# Designing a minibinder against a MarR-type helix-turn-helix protein

The surface in question is an arginine-rich helix, the loop after it and the start of the next helix, with the C-terminal tail nearby. It belongs to an HTH marR-type domain-containing protein from Acidipropionibacterium, and the binder is a helical chain of 77 residues.

Target sequence: MTEVTDEGRVAEALFESIGQFRRRVRRRVGPAWGPSGHTRAEGELLRHVRRNPGTTVSAAAHDLGMAVNTVSTLVSRLVSAGSLVRTTDPRDRRVARLELSEEAVARIGDWRDARVALTAAALEALSAADRRTLEAALPVLDRLTGLIDADAHDGVAPTPDQEES

Starting binder: MKIKDMTLEEAIEKLEEAFKNYGVTNEEQIEYAKEKIREYKEGKITLDQLEDRAEEYLEERSEEAAEAFFYFMWENR

In silico complex, binder last:
């Protein structure tokens, strides 16, 4: 039964509020990736291909820190599920390149739109004062995140904003 | 088939499949989620309470377990 500092109390409340908000939104909107659910590894591969359209199995394996045969298996499952498409490299027909299917791209767009619409409707139901308070807090949350990231990075000597000349 | 229409054993089997797909092996985490499903099937808690309690418990302990449970509920609620 240790007393919590004011900063500790605020930090705990912050985690609770953000967690509840994210959980409630996900419950209403559902997962970003298909209704069948995906393993963690499948999700990582899908996100990687979205950021790197045209990547290969070997490049994705290297970038994700996975064995090539593991990624090959995941690709086959995701192609069968309709989430990925293999295409042949026009310069080398032995090279397969990976892209999200048109259906997967559309699903991500629909998912993002639904998440925004739900949240925007809730924001409209707040009082104007509460809406302004929340809006003003957004850049503060960005700065807080940046402070956390700076603590995670060791070896960064110069402060970025003071060194440009 | 929805969780309300499943037997307890069917719901637990699907939960275990979801945990296996996410590599969740921690027995305490798995048993907690199973117990919440039992409580729901016995009428002791609502479906919303099942989701809330299991998700909160798992989120504090394992992102993988919380994600597995989320997909299990999404597929079957």

All the structures here are models, so every effect on binding is a prediction rather than a measurement. Swaps are always in the binder, and each trial is built on the running best and compared with it. The starting design has no reliable docking position.

1. Y71E + N76Y ranks worse than the start. Both swaps are in helix 4, where one trades an aromatic ring for a carboxylate and the other adds a ring near the chain's end. The model places neither design with confidence, so contacts cannot explain the difference, and the start remains the running best.

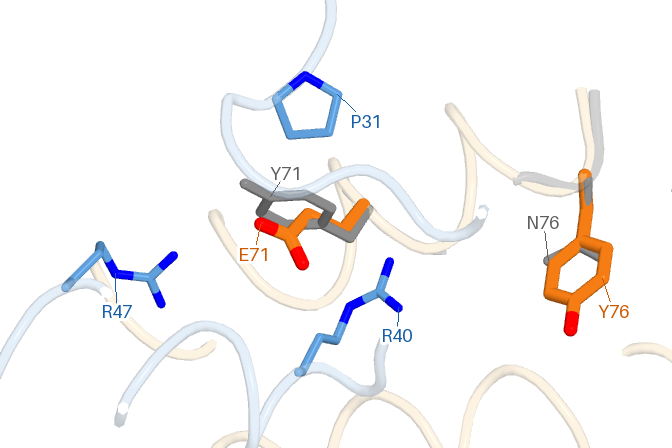
Y71E + N76Y near target Pro31, Arg40 and Arg47, with the old binder overlaid on the new pose, old side chains in gray, new ones in orange and target residues in blue. Throughout, dashed lines are the polar contacts of just the one model drawn; the text counts only contacts that most of the models share.

2. D52P + E59D + A66G + E67Y comes out ahead in the prediction and becomes the running best. A defined pose now appears. Asp59, in helix 3, lies against target Arg23 and forms salt bridges with Arg23 and Arg26, a natural match for so basic a surface. The other contacts are light: Pro52 grazes target Arg27, Gly66 grazes Arg26, and Tyr67 brushes Arg26, Pro31 and Ala32. Asp59 looks the most involved, but the four swaps share the credit.

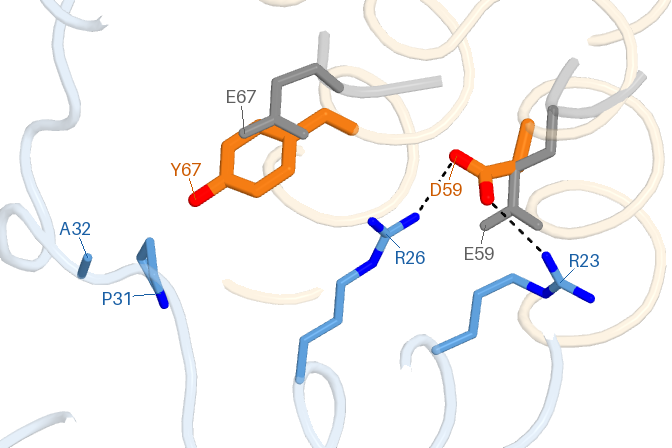
E59D and E67Y with target Arg23, Arg26, Pro31 and Ala32.

3. With E56K, predicted affinity rises, and the swap is kept. Glu56, in helix 3, sat close to the like charge of target Glu16. Lysine turns that into a salt bridge and still rests on target Arg23, apparently gaining more than it pays for being near another positive charge. Elsewhere, binder Asn21 picks up target Thr39, while binder Tyr71 loses a hydrogen bond to the backbone of target Ser36.

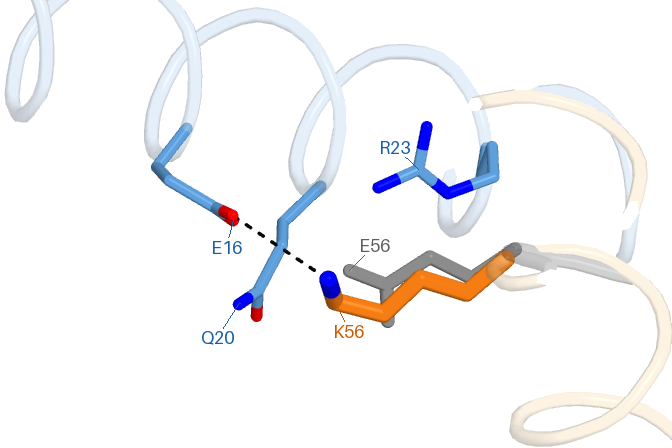
E56K with target Glu16, Gln20 and Arg23.

4. Y71Q is less likely to bind, by the model, and is dropped. Tyr71, in helix 4, leans on target Pro31 and hydrogen-bonds to the backbone of Gly37. Glutamine keeps the proline contact but not the bond, probably because it lacks the ring's rigid reach. Binder Tyr67 settles onto target Arg26, but binder Tyr22 loses its packing on Arg40, and Phe70 its packing on Arg27.

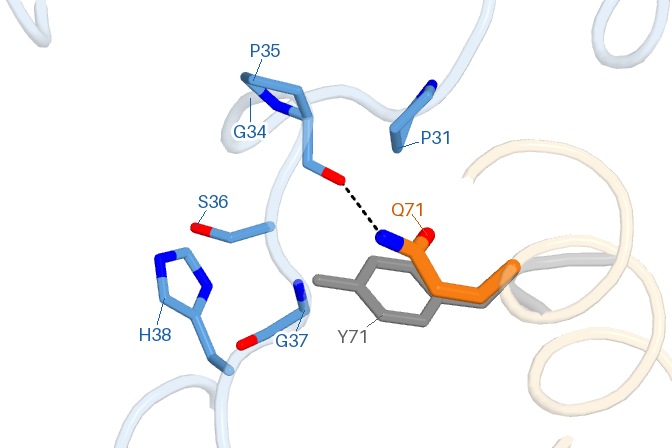
Y71Q beside target Pro31 and the stretch from Gly34 to His38.

5. E51A + E64W ranks far worse and is set aside. In the running best, Glu51 of helix 3 lies against target Arg27, and Glu64 of helix 4 packs and pairs with Arg40. The variant has no dependable pose. Removing two acids that face arginines is a plausible cause, though the bulk of tryptophan could also matter.

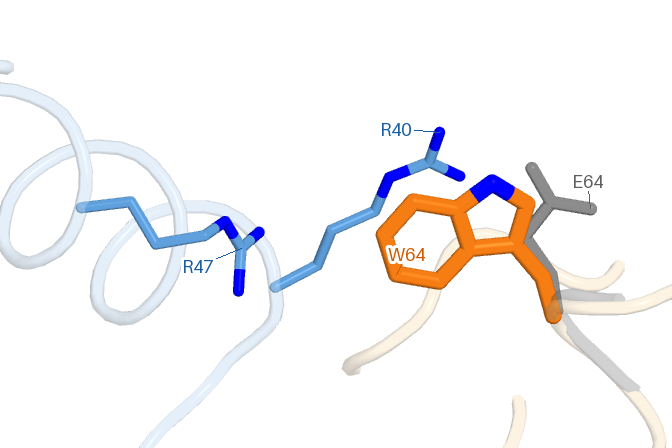
E64W near target Arg40 and Arg47, with the variant overlaid on the earlier pose.

6. For E51D + E60Y, predicted affinity is much lower, and the running best stands. Aspartate keeps the charge at 51 but shortens the side chain that reached target Arg27. Tyrosine at 60, also in helix 3, removes an acid close to target Glu16, which sounds helpful, yet the model can no longer place the binder confidently. Either swap could be responsible.

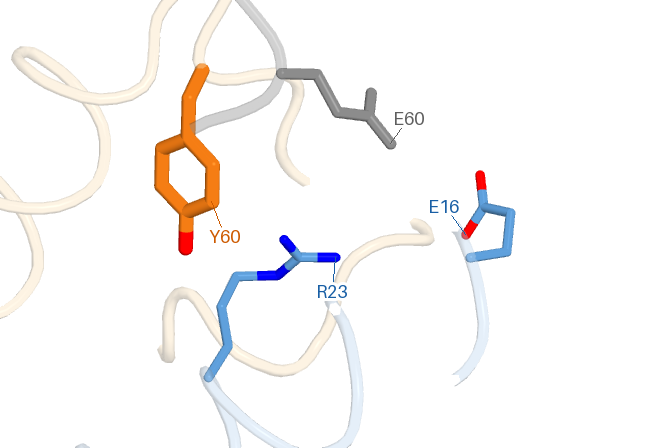
E60Y near target Glu16 and Arg23, with the variant overlaid on the earlier pose.

7. G23E + E63F is more likely to bind, by the model, and both swaps carry forward. Neither old residue held a steady contact. Glu23, in a binder loop, now forms a salt bridge with target Arg40, and Phe63, in helix 4, lightly touches target Arg22 and Arg26. The new ion pair is the more obvious gain, but the two effects are not separated.

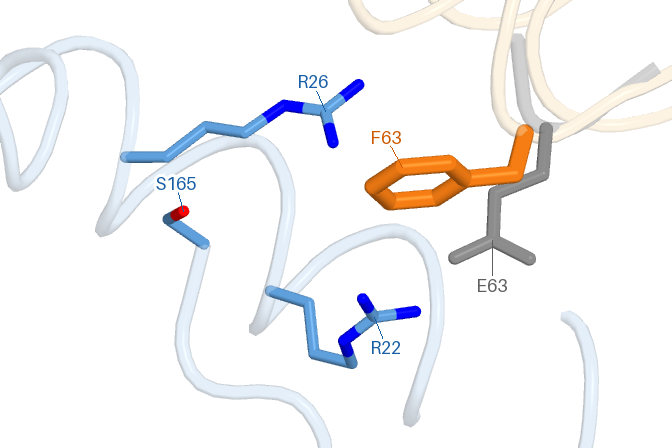
E63F with target Arg22, Arg26 and Ser165.

8. Q29S comes out behind in the prediction and is not kept. This helix 2 position has no lasting target contact with either side chain, and binder Tyr22 even gains a hydrogen bond to the backbone of target His38. The contacts do not explain the result. Serine's weaker preference for helices is one possibility.

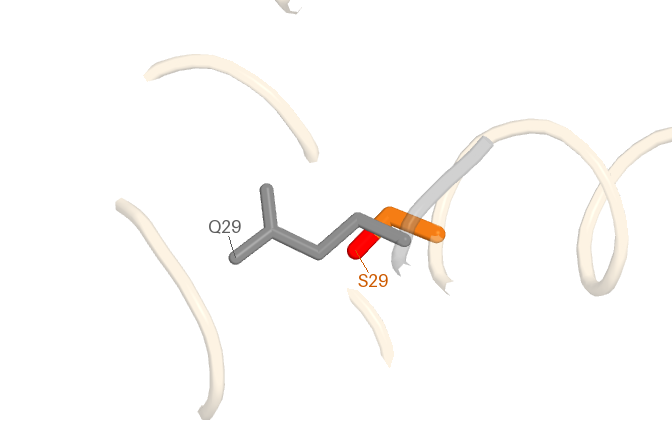
Q29S, with no target residue close enough to be drawn.

9. E55D + F70M sends predicted affinity sharply down, so it is discarded. Glu55, in helix 3, rests on target Arg23 and bridges Arg26 and Arg27. Phe70, in helix 4, covers target Arg26, Arg27, Gly30 and Pro31, where the helix runs into the loop. The variant lacks a trustworthy pose. A shorter acid may miss the arginines, and flexible methionine may be a poor substitute for a flat ring.

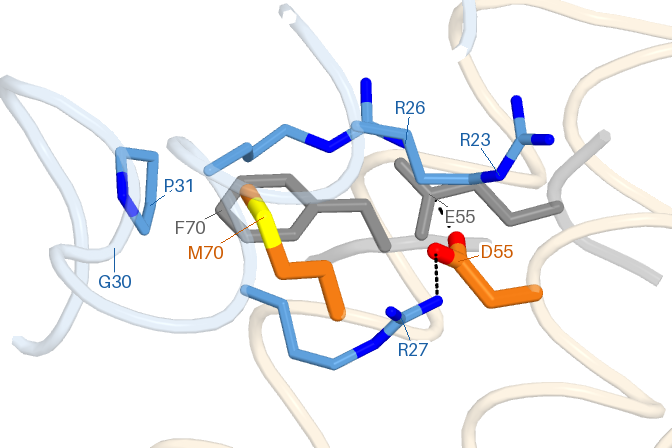
F70M and E55D with target Arg23, Arg26, Arg27, Gly30 and Pro31.

10. K56Q + F63I + E64N + F70L ranks far below the running best, which stays. The swaps remove the charges that paired Lys56 with target Glu16 and Glu64 with target Arg40. They also replace two rings, the lightly engaged Phe63 and the well-seated Phe70, with branched aliphatic chains. No convincing pose survives, and the blame cannot be divided.

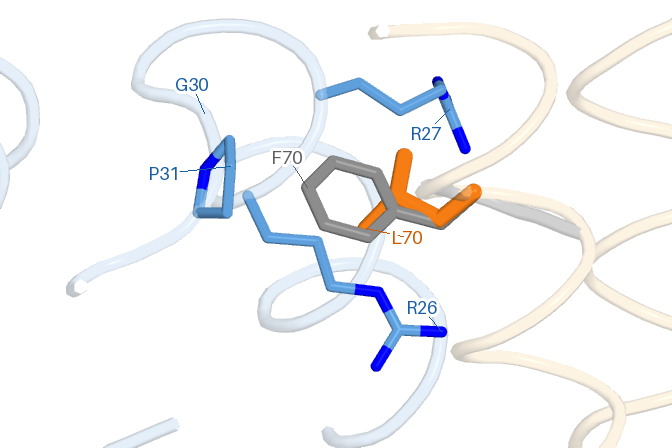
F70L near target Arg26, Arg27, Gly30 and Pro31, with the variant overlaid on the earlier pose.

11. E23D + G66P is much less likely to bind, by the model, and goes no further. The loop acid that paired with target Arg40 becomes shorter, and proline enters helix 4 where glycine just touched target Arg26. The docking becomes uncertain. Proline within a helix is a natural suspect, since it cannot donate a backbone hydrogen bond, but it is not tested alone.

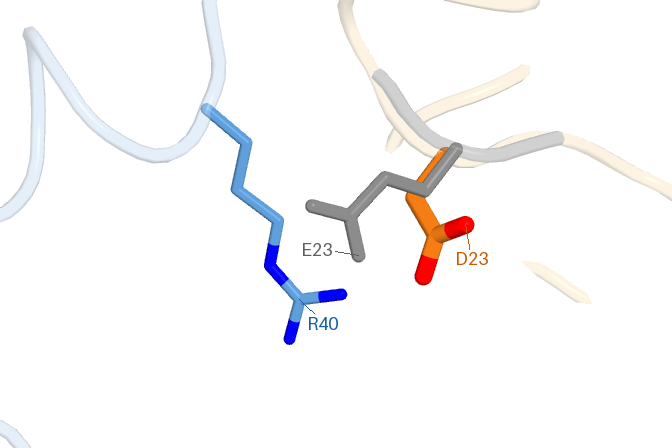
E23D near target Arg40, with the variant overlaid on the earlier pose.

12. E55Q + K56Q + D59Y + G66E falls far behind in the prediction and is dropped. Three swaps neutralize the helix 3 residues that formed salt bridges with target Glu16, Arg23, Arg26 and Arg27. The fourth puts an acid where glycine grazed Arg26. The model finds no secure pose, which suggests that one new charge cannot make up for dismantling that network.

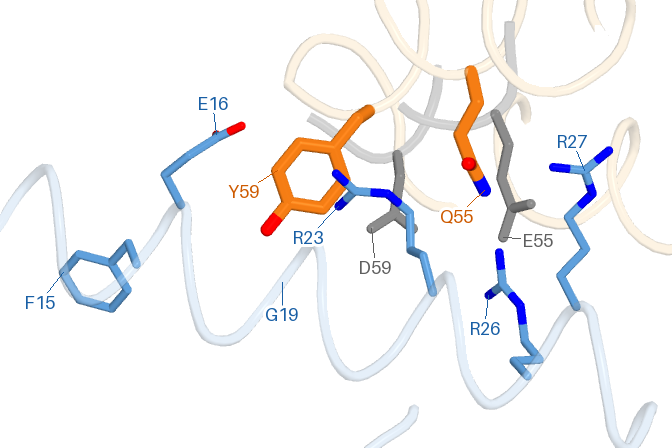
D59Y and E55Q with target Glu16, Arg23, Arg26 and Arg27.

13. Y22W + E64A ranks better and takes over as the running best. At binder position 22, in helix 1, tryptophan keeps tyrosine's packing on target His38, Thr39 and Arg40, while the hydrogen bond moves from the backbone of Gly37 to that of His38. Binder Trp74 gains contact with target Arg28. Ala64 has no steady contact, so the old salt bridge from Glu64 to target Arg40 seems dispensable, at least alongside the larger ring at 22.

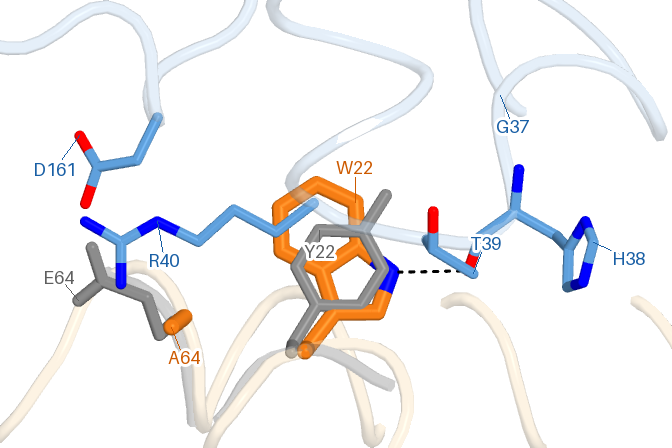
Y22W + E64A with target Gly37, His38, Thr39, Arg40 and Asp161.

14. With E23G + D59E + F63P + Y67D, predicted affinity is far lower, and the running best is unchanged. Gly23 gives up what had become a faint touch on target Arg40. Glu59 keeps salt bridges to target Arg22 and Arg23 but loses the one Asp59 made to Arg26, which now pairs with Asp67, in place of tyrosine's light contacts. Pro63 loses phenylalanine's packing on target Asp161 and Gln162 and may distort helix 4. Binder Asn21 also loses its backbone hydrogen bond with target Arg40, and both Glu55 and Phe70 stop packing on Arg27. One new ion pair apparently cannot offset such widespread loosening.

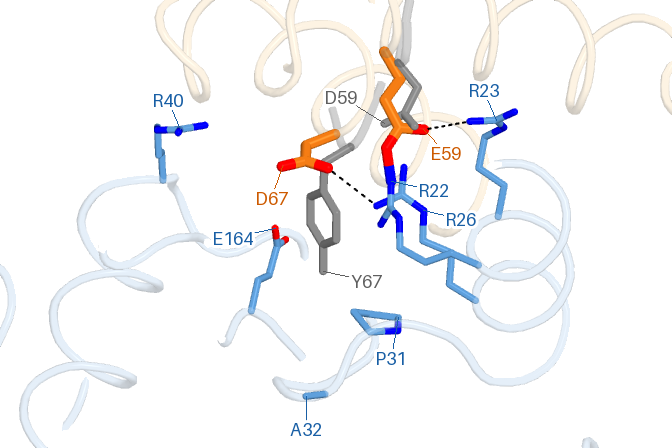
D59E and Y67D with target Arg22, Arg23, Arg26, Pro31 and Ala32.

15. D59N + F70V ranks far worse and is not adopted. Asparagine has roughly aspartate's shape but no charge for target Arg22, Arg23 and Arg26. Valine is probably too small to span the patch from target Arg26 to Pro31 as Phe70 did. The binder again has no settled placement, and either loss might account for it.

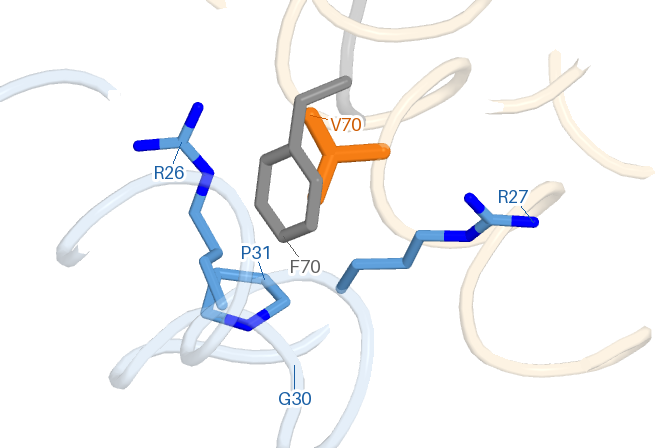
F70V with target Arg26, Arg27, Gly30 and Pro31.

The best design overall is the one from trial 13, carrying Y22W + G23E + D52P + E56K + E59D + E63F + E64A + A66G + E67Y. It ranks far better than the start, and its interface is modelled with confidence.

Final binder: MKIKDMTLEEAIEKLEEAFKNWEVTNEEQIEYAKEKIREYKEGKITLDQLEPRAEKYLDERSFAAGYAFFYFMWENR

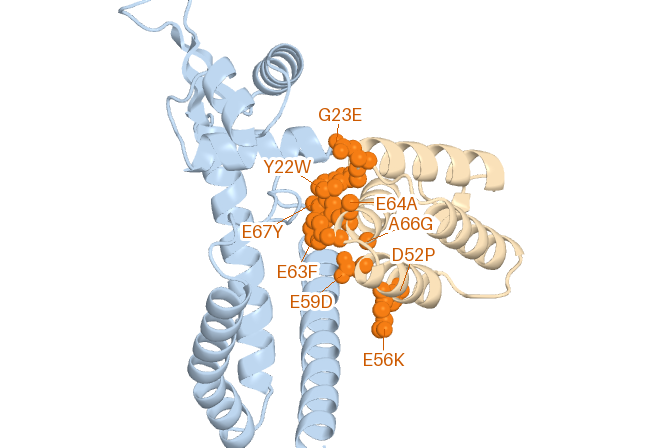
The final complex, with the target in pale blue, the binder in pale orange and side chains that differ from the start as orange spheres.

For this target, the predictions favor a charged helix 3 flanked by aromatic residues. Binder Glu55 and Asp59 between them pair with target Arg22, Arg23, Arg26 and Arg27, with Glu51 and Pro52 resting on Arg27. Position 56 does better as lysine, which answers target Glu16, a preference shown by a single swap.

On helix 4, the model favors rings: Phe70, Tyr71 and Trp74 gather around target Pro31 and its neighbors, while Phe63 meets the target's tail. On helix 1, Asn21 and a large aromatic at 22 hold target His38 to Arg40, using both packing and backbone hydrogen bonds.

The predictions argue against glutamine at 71 and, for less clear reasons, serine at 29. They also discourage shortening or neutralizing the acids at 51 and 55, replacing Asp59 or Phe70, and putting proline into helix 4, although each of those changes is seen only in combination with others.